# Side-chain swaps in a minibinder against a Vogesella excisionase-family protein

The surface covered by the binder was a largely hydrophobic patch, formed by helices and neighbouring loops, with polar and charged residues around its rim. It belonged to a DNA binding domain-containing protein of the excisionase family from Vogesella. Nothing here was made or assayed, and all structures and binding outcomes are computed predictions.

Target sequence: MSEQEFVTTRQAAEVIGVSYTTIQRMVEQGLLKAWKTTGGHRRISRASLNAYITGKASRKLRSQLLVYHVEKQEEKRQQLAQMLEAWKLPLQVRAFNDGISALVAIGQERPDVLIIDLLMPGVSAFDLLQLLQQPEHPLEGIDIVLTSDMDNDMVQQWASLPANVVFYGYPLPQQQMQGYFQAKAQML

Starting binder, 64 residues: MTKEERIEKIEELIQRTKFLFFLLVFFFKKNGGNSPNIRKLLEVFKKAVGKLMTEFIKFFEEEE

Backbone model:
């Protein structure tokens, strides 16, 4: 059963162990992401609550989507950067040539989207997926895009990918990826 | 810098240090203690702890 993309203010207060008023102050300070429904009820992002609980991802609201791209090959980094720029979306892209450096940077500033090649040396997509399965992992709220040169049949064996993970094989499907990032940017 | 701003800075350093420790534990369990991932993470962790200690000491001293 899905569904728990948000919580009420009361639920957030119970989870953190603070007062109703403290939750409202946290929303005003940008420590929790929230919006109001047409009925006037406040909804708090479960992703932002989980990020706060895990300690570091006090996300500030941004006017641009922050994207980390982890790719060892410079040509592929430049190819993706050119493709993203051509869409003229409000994206800020940081490129990394290794996975550890990207993970360290996440601790300083959490991206909205992490793009990582499936076969990165050092920290692979398998390591990342295993990390995402840890019960209190600190990457909550980050959407993951996996890229690969691998045969599609081999990749489809991973049909049980988490909901926040998508896969694109080379050659990268520009229209599908543009739609993905357009949708993410609209949620800013 | 106000007292609240100093507290906020220390809290941010604590959270970053906790994040790095989580990564250290994860990769220690996966790769063992003498791996390239651990060496890299340990260097960053040491710097984070040092900065946290420096800011913590400054917070309790009267003059900066």
């Amino acid at each position: 059963m899905s569904e728990q993309e948000f919580v009420t203010t009361r639920q957030a207060a119970e989870v953190i162990g603070v007062s109703y008023t403290t939750i409202q102050r946290m929303v005003e300070q940008g420590l929790l992401k929230a919006w109001k429904t047409t009925g006037g009820h406040r909804r708090i992002s479960r992703a932002s609550l989980n990020a706060y609980i895990t300690g570091k991802a006090s996300r500030k609201l941004r006017s641009q989507l922050l994207v980390y791209h982890v790719e060892k090959q410079e040509e592929k980094r430049q190819q993706l950067a050119q493709m993203l720029e051509a869409w003229k979306l409000p994206l800020q892209v940081r490129a990394f040539n290794d996975g550890i450096s990207a993970l360290v940077a996440i601790g300083q500033e959490r991206p909205d989207v992490l793009i990582i090649d499936l076969l990165m040396p050092g920290v692979s997509a398998f390591d990342l997926l295993q990390l995402l399965q840890q019960p209190e992992h600190p990457l909550e709220g980050i959407d993951i895009v996996l890229t690969s040169d691998m045969d599609n049949d081999m990749v489809q064996q991973w049909a049980s990918l988490p909901a926040n993970v998508v896969f694109y094989g080379y050659p990268l499907p520009q229209q599908q990826m543009q739609g993905y990032f357009q949708a993410k940017a609209q949620m800013l | 810098m106000t007292k609240e701003e100093r507290i906020e800075k220390i809290e941010e350093l604590i959270q970053r240090t906790k994040f790095l420790f989580f990564l250290l534990v994860f990769f220690f369990k996966k790769n063992g203690g003498n791996s390239p991932n651990i060496r890299k993470l340990l260097e960053v962790f040491k710097k984070a702890v040092g900065k946290l200690m420096t800011e913590f000491i400054k917070f309790f001293e009267e003059e900066e």

The binder's first helix laid F19, F22, L23, F26 and F27 across the patch, which included the target's I100, L103, I106, L131 and P138. On either side of that group, binder R16 touched target Q108 and binder K30 formed a salt bridge with target D127. From the second helix, N37, K40, L41 and V44 covered the area around the target's D98, I100 and V104. Every swap below was in the binder, and each mutant was built from the best design so far and compared with it.

## R16K + F27Y

The R16K + F27Y mutant was predicted to bind worse than the starting design. It could not be placed reliably on the target, so its contacts were unknown. Binder R16 had rested against target Q108, and F27 against the target's I100, L103 and V123. A tyrosine hydroxyl may have been awkward among those nonpolar side chains, but the two swaps could not be judged separately.

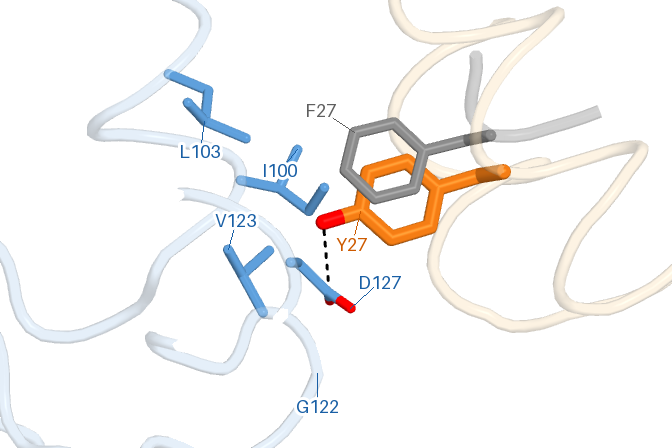
F27Y near target I100, L103 and V123, with the old side chain in gray, the new one in orange and target residues in blue. Only one of the repeated predictions is pictured each time, with dashes for its possible hydrogen bonds; the text goes by what most predictions agree on, which may be fewer bonds.

## R16S + L23Y + K30T + N37Q

Combining R16S, L23Y, K30T and N37Q gave a mutant that scored below the starting design. No dependable binding mode emerged. Tyrosine added bulk where binder L23 had met target L103, and threonine removed the charge that had paired with target D127. The other swaps shortened the side chain beside target Q108 and lengthened the one that had hydrogen-bonded to the backbone of target G122. Any of these could have contributed.

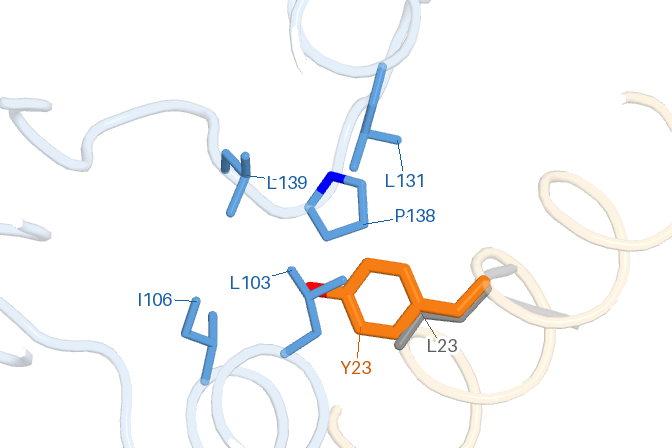
L23Y beside target L103, I106 and L131.

## E12K + F27M

By the score, E12K + F27M was inferior to the starting design. Its position on the target was uncertain. Binder E12 had made no lasting contact, which put more suspicion on F27M: methionine is hydrophobic, but lacks the rigid, flat ring that had lain against the target's I100, L103 and V123. The charge reversal at position 12 could not be ruled out.

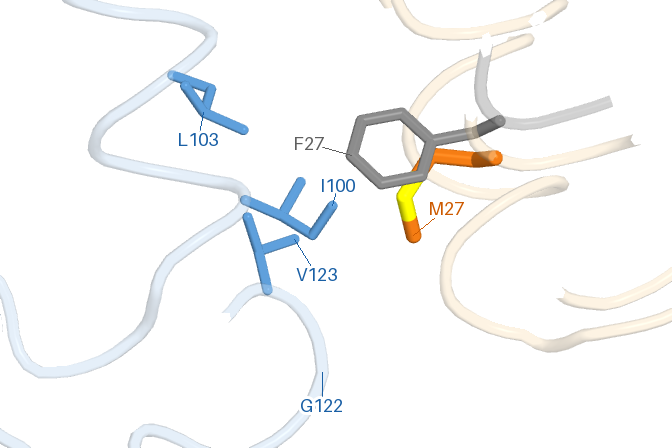
F27M next to target I100, L103 and V123.

## F19Y

The single swap F19Y was predicted to bind better than the starting design. Binder F19 had sat among the target's L103, I106, G107, P138 and L139. Tyrosine kept the ring against L103, G107 and P138 and added a hydrogen bond to the backbone of L103. A hydroxyl in a hydrophobic site generally needs a partner to repay its loss of water, and the backbone apparently supplied one. This mutant became the best design so far.

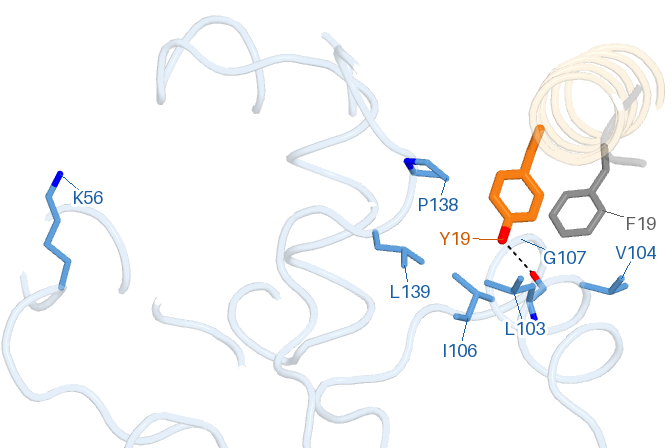
F19Y among target L103, I106, G107 and P138.

## E5H + E8L + F26L + K40E

With E5H + E8L + F26L + K40E, the design scored far below the F19Y binder. The prediction gave it no trustworthy placement. Binder positions 5 and 8 had been outside the interface, but F26 had covered the target's Q130, L131 and Q134, and K40 had formed a salt bridge with target D98. A smaller side chain at 26 and a negative charge facing D98 were both plausible causes.

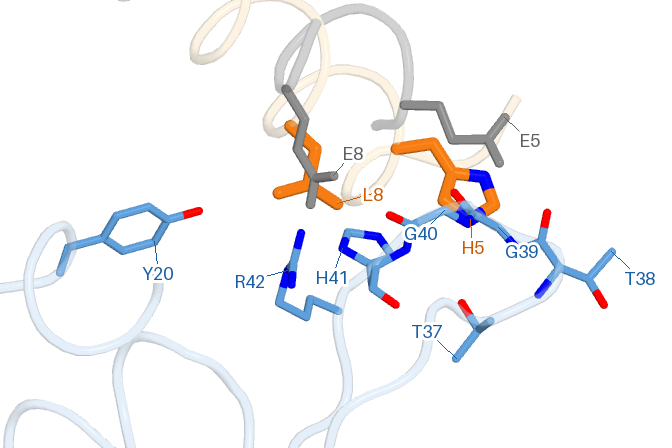
E8L and E5H laid onto the earlier design's pose, with target residues including Y20, T38, H41 and R42.

## E8R + Y19L + K30R + N37K

Predicted binding was far worse for E8R + Y19L + K30R + N37K than for the best design so far. There was no reliable complex to inspect. Leucine at binder position 19 gave up both the ring and the hydroxyl that had bonded to target L103. Lysine at 37 replaced a short amide near target G122 with a long, charged chain, while arginine at 30 at least kept the charge. Y19L was a natural suspect, though it was not tried alone.

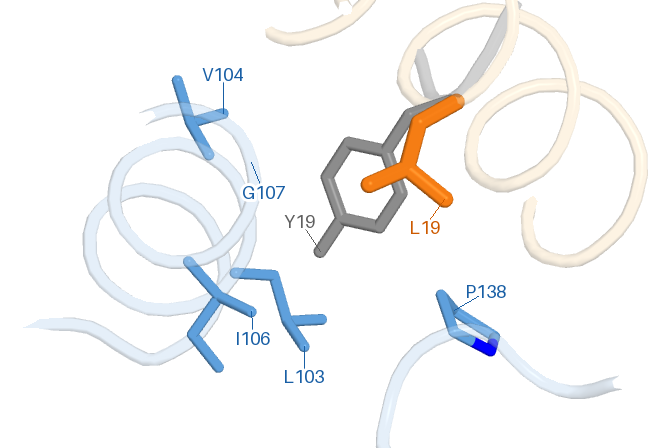
Y19L laid onto the earlier design's pose, near target L103, G107 and P138.

## T2Q + F22Q + N37V + L41F

The mutant T2Q + F22Q + N37V + L41F scored about level with the best design so far. Binder Q22 lost the phenylalanine's contacts with target L131 and Q134, but stayed on P138 and hydrogen-bonded to the backbone of E136. V37 still touched target I100 without the bond to G122, and the larger F41 reached target L103 and V104 as well as I100. Position 2 stayed clear of the target.

The binder also shifted, separating its L23 from target L103, its F27 from I100 and its K40 from D98. Gains and losses may have cancelled, and the swaps were not kept.

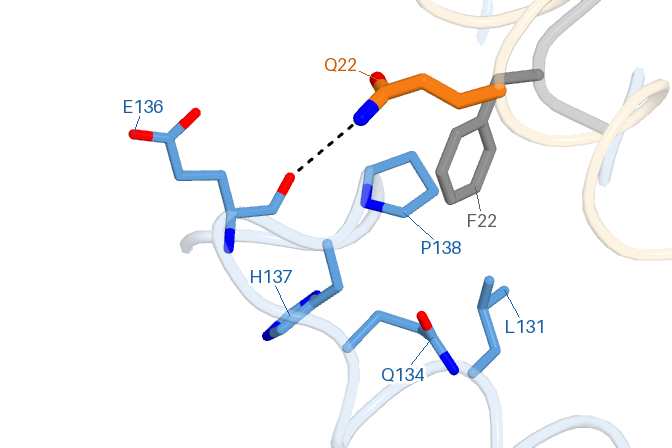
F22Q beside target L131, Q134, E136 and P138.

## R16I

R16I made little difference to predicted binding. Binder R16 had leaned on target Q108, whereas the shorter isoleucine only grazed G107. This suggested that the arginine's charge contributed little here, and that hydrophobic character without close contact added nothing. The arginine was retained.

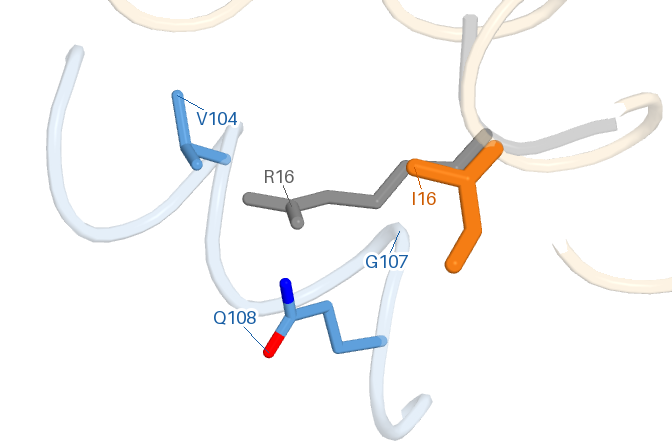
R16I near target V104, G107 and Q108.

## F22N + F27S + K30T + L41E

F22N + F27S + K30T + L41E was far inferior by the score to the best design so far. Its binding mode was unresolved. Small polar side chains replaced the binder rings that had covered target L131 and P138 at one side of the patch, and I100, L103 and V123 at the other. The salt bridge to target D127 was no longer possible, and an acid replaced the leucine beside I100. Removing so much nonpolar surface at once probably left too little to hold the binder.

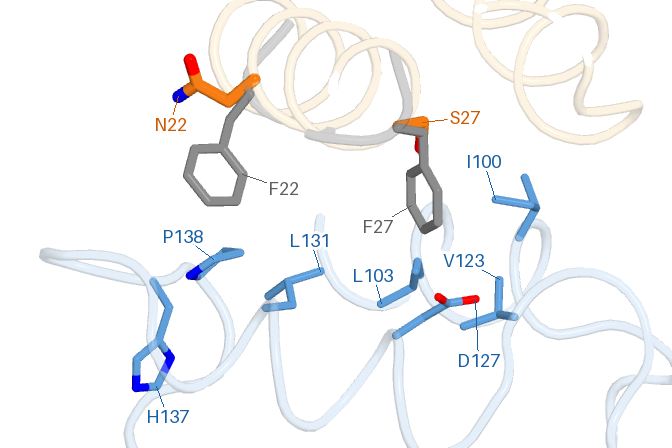
F27S and F22N laid onto the earlier design's pose, with target I100, L103, V123, L131 and P138.

## E8N + L23S + F27Y + K30R

The E8N + L23S + F27Y + K30R mutant was predicted to bind far worse than the best design so far. It did not settle into a credible position. Binder L23 and F27 had both touched target L103, and each swap brought a hydroxyl to that hydrophobic spot, with serine also removing bulk. This seemed a likelier cause than the change at noncontacting position 8 or the charge-preserving swap opposite target D127.

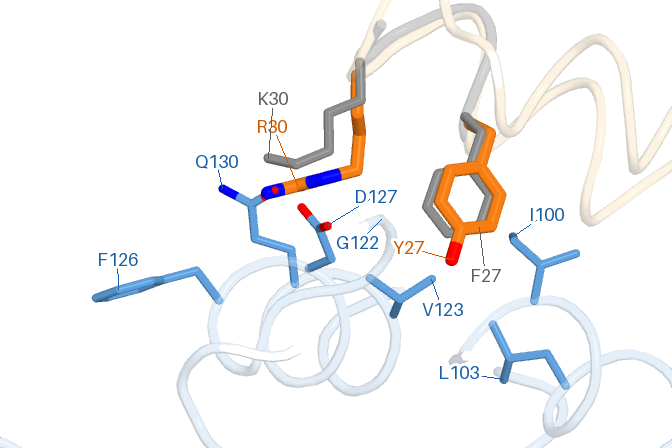
F27Y and K30R laid onto the earlier design's pose, near target I100, L103, V123 and D127.

## E5M + L20F + L23A + F27R

Swapping in E5M + L20F + L23A + F27R left the design scoring far below the best design so far. Its contacts could not be assigned with confidence. Binder E5 had been away from the interface and L20 had only brushed target V104. Alanine at 23 probably left a gap over target L103, while arginine at 27 would have brought a charge to I100 and V123, a cost that nearby D127 may not have offset.

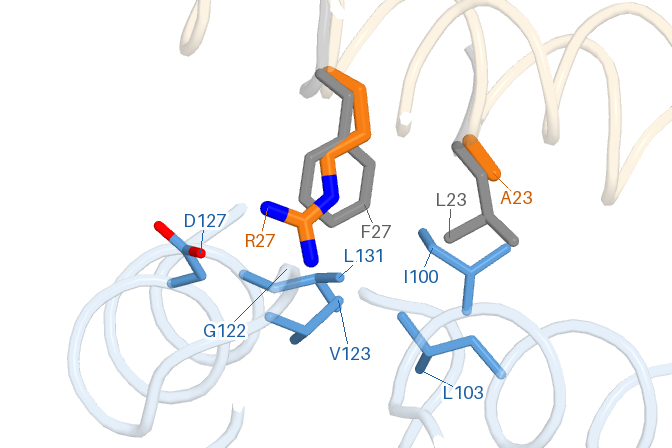
F27R and L23A laid onto the earlier design's pose, with target I100, L103, V123, D127 and L131.

## T2I

By the score, T2I was on a par with the best design so far. Neither threonine nor isoleucine in this loop near the binder's N terminus made persistent contact with the target, which fitted the lack of effect. The swap was dropped.

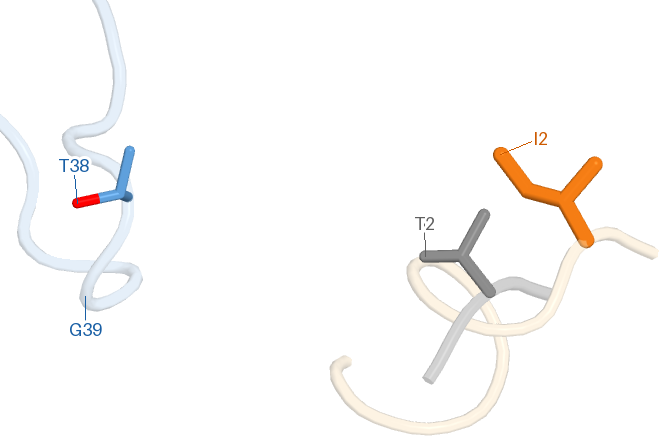
T2I shown with target T38 and G39.

## E12R + Q15Y + K30M + K40R

E12R + Q15Y + K30M + K40R scored above the best design so far. Binder Q15 had not engaged the target, but Y15 reached far enough to hydrogen-bond to target R110. R40 kept the lysine's salt bridge with target D98 and its contact with I100, and added a hydrogen bond to S101, as arginine's broad guanidinium group readily can. The unchanged binder R16 also gained contact with target G107.

Position 12 remained out of contact, and M30 gave up the salt bridge to target D127 and the hydrogen bond to Q130, so those links were evidently dispensable in this setting. The new bonds at the rim may have explained the gain, though no swap was isolated. All four were carried forward.

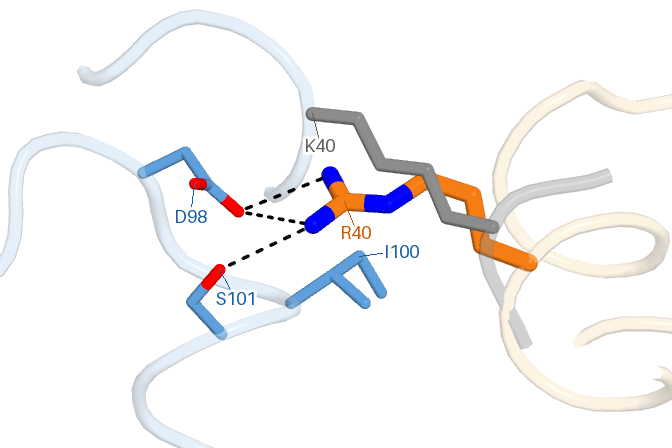
K40R beside target D98, I100 and S101.

## E11A

Predicted binding was essentially unchanged by E11A. Binder position 11 had no regular partner on the target as either glutamate or alanine, so removing the charge disturbed no contact. E11 stayed in the design.

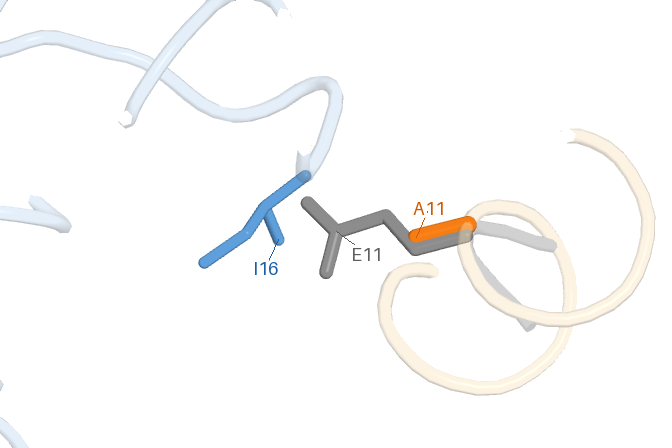
E11A with the old binder laid onto the new pose, shown with target I16.

## F22V + R40K

The pair F22V + R40K scored far below the best design so far. Binder F22 had spanned the target's L131, Q134, H137 and P138, while valine reached only P138. K40 kept the arginine's interactions with target D98, I100 and S101. The contacts therefore pointed to F22V, whose short, branched side chain also suits a helix less well. The earlier mutant with glutamine at 22 had held its score, but with a new backbone hydrogen bond, other swaps and a shifted pose.

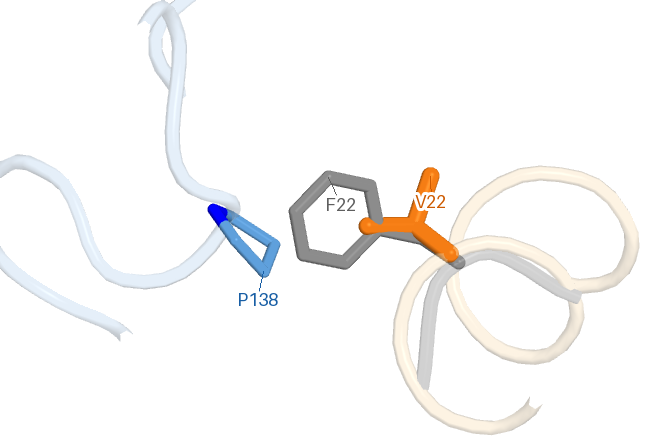
F22V with the old binder laid onto the new pose, next to target P138.

## R40N

On its own, R40N was predicted to bind worse than the best design so far. Binder N40 lost the salt bridge to target D98 and the hydrogen bond to S101, and made only glancing contact with I100. Asparagine is short and neutral, so the result suggested that this position needed reach, positive charge or both.

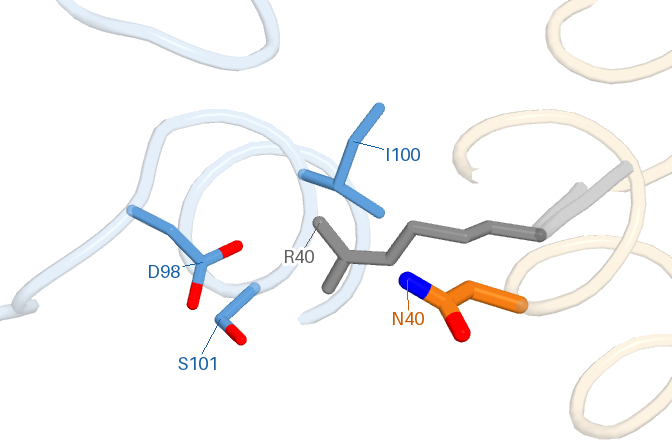
R40N near target D98, I100 and S101.

## E8V + R16I + N37S + T54E

The mutant E8V + R16I + N37S + T54E was inferior by the score to the best design so far. Binder S37 preserved the asparagine's contact with target I100 and its bond to the G122 backbone, and positions 8 and 54 stayed off the target. I16 only skimmed target G107 and Q108. Nearby, binder Y15 lost its hydrogen bond to target R110, while binder R12 gained one to the Q108 backbone. This rearrangement may have been costly, but R16I alone had been neutral in an earlier design, and the contacts did not settle the cause.

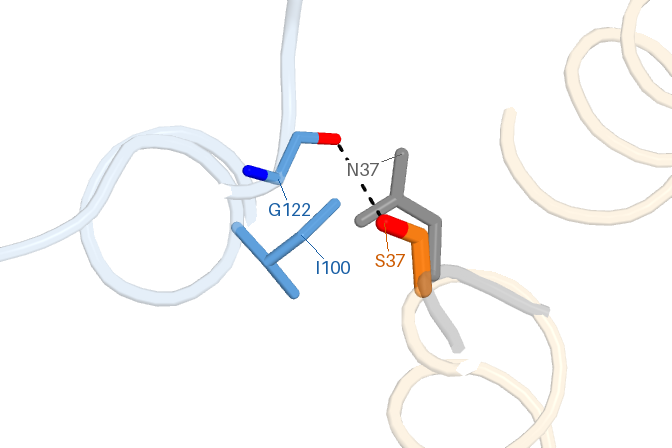
N37S with the old binder laid onto the new pose, beside target I100 and G122.

## R16F + N31Q

R16F + N31Q was superior by the score to the best design so far. Binder F16 kept the contacts with target G107 and Q108 and extended them to V104. Glycine leaves a helix surface open, and a flat ring could plausibly cover it better than isoleucine had. Binder N31 had lacked a partner, whereas the longer Q31 hydrogen-bonded to the target's G122 backbone and to D127. Binder L23 lost its contact with target L103. Either swap or both could have produced the gain, and both were kept.

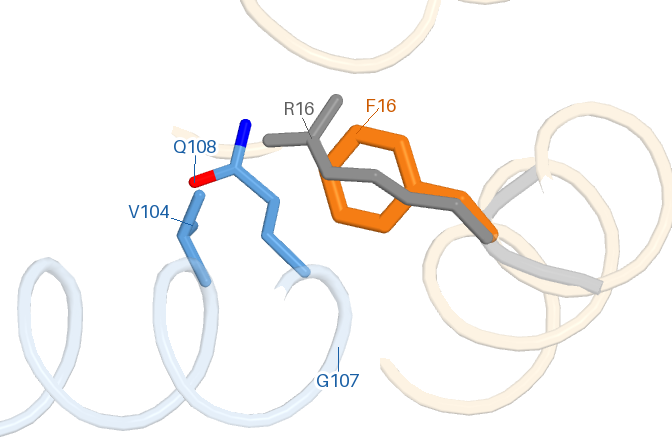
R16F with the old binder laid onto the new pose, against target V104, G107 and Q108.

## The final design

The best design overall carried E12R + Q15Y + R16F + F19Y + K30M + N31Q + K40R. It was predicted to bind far better than the starting design, and its interface was modelled with confidence. In that model, binder L23 rested against target L131 and binder M30 against target Q130.

Final binder: MTKEERIEKIERLIYFTKYLFFLLVFFFKMQGGNSPNIRRLLEVFKKAVGKLMTEFIKFFEEEE

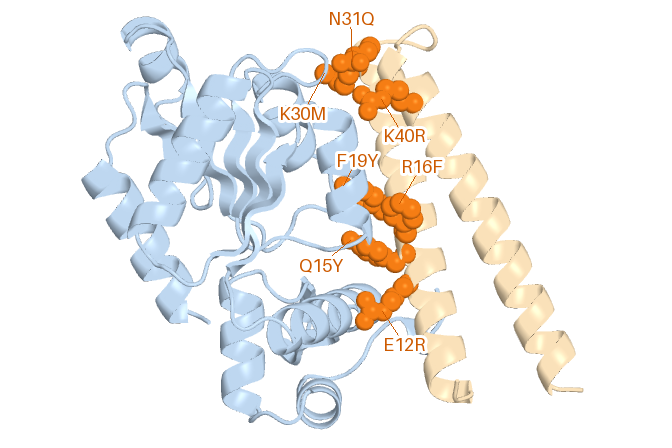
The whole final complex, with the target in pale blue, the binder in pale orange and side chains that differ from the start as orange spheres.

## What the predictions favored on this target

The predictions favored a broad aromatic face on the binder's first helix. F16 covered the target's V104, G107 and Q108, F22 and F26 covered the region around L131 and Q134, and F27 lay over I100, L103 and V123. Tyrosine suited position 19, where its hydroxyl could reach the target's L103 backbone, and this was the only gain traced to a single swap. Aliphatic side chains at binder positions 23, 41 and 44 completed the nonpolar surface.

At the rim, the favored side chains were polar and able to reach a partner: binder Y15 to target R110, Q31 to G122 and D127, and a long, positive residue at 40 to D98 and S101. A small hydrogen-bonding residue at 37 could also meet the G122 backbone. Position 30 did not need a charge, and single swaps at 2 and 11 made little difference.

The changes to avoid were a short or acidic residue at 40 and, probably, a small hydrophobic one at 22. Every mutant that replaced L23, F26 or F27, or took the ring from position 19, also scored lower. Those swaps always came with others, so they argued for preserving the hydrophobic face as a whole more firmly than for any one of its residues.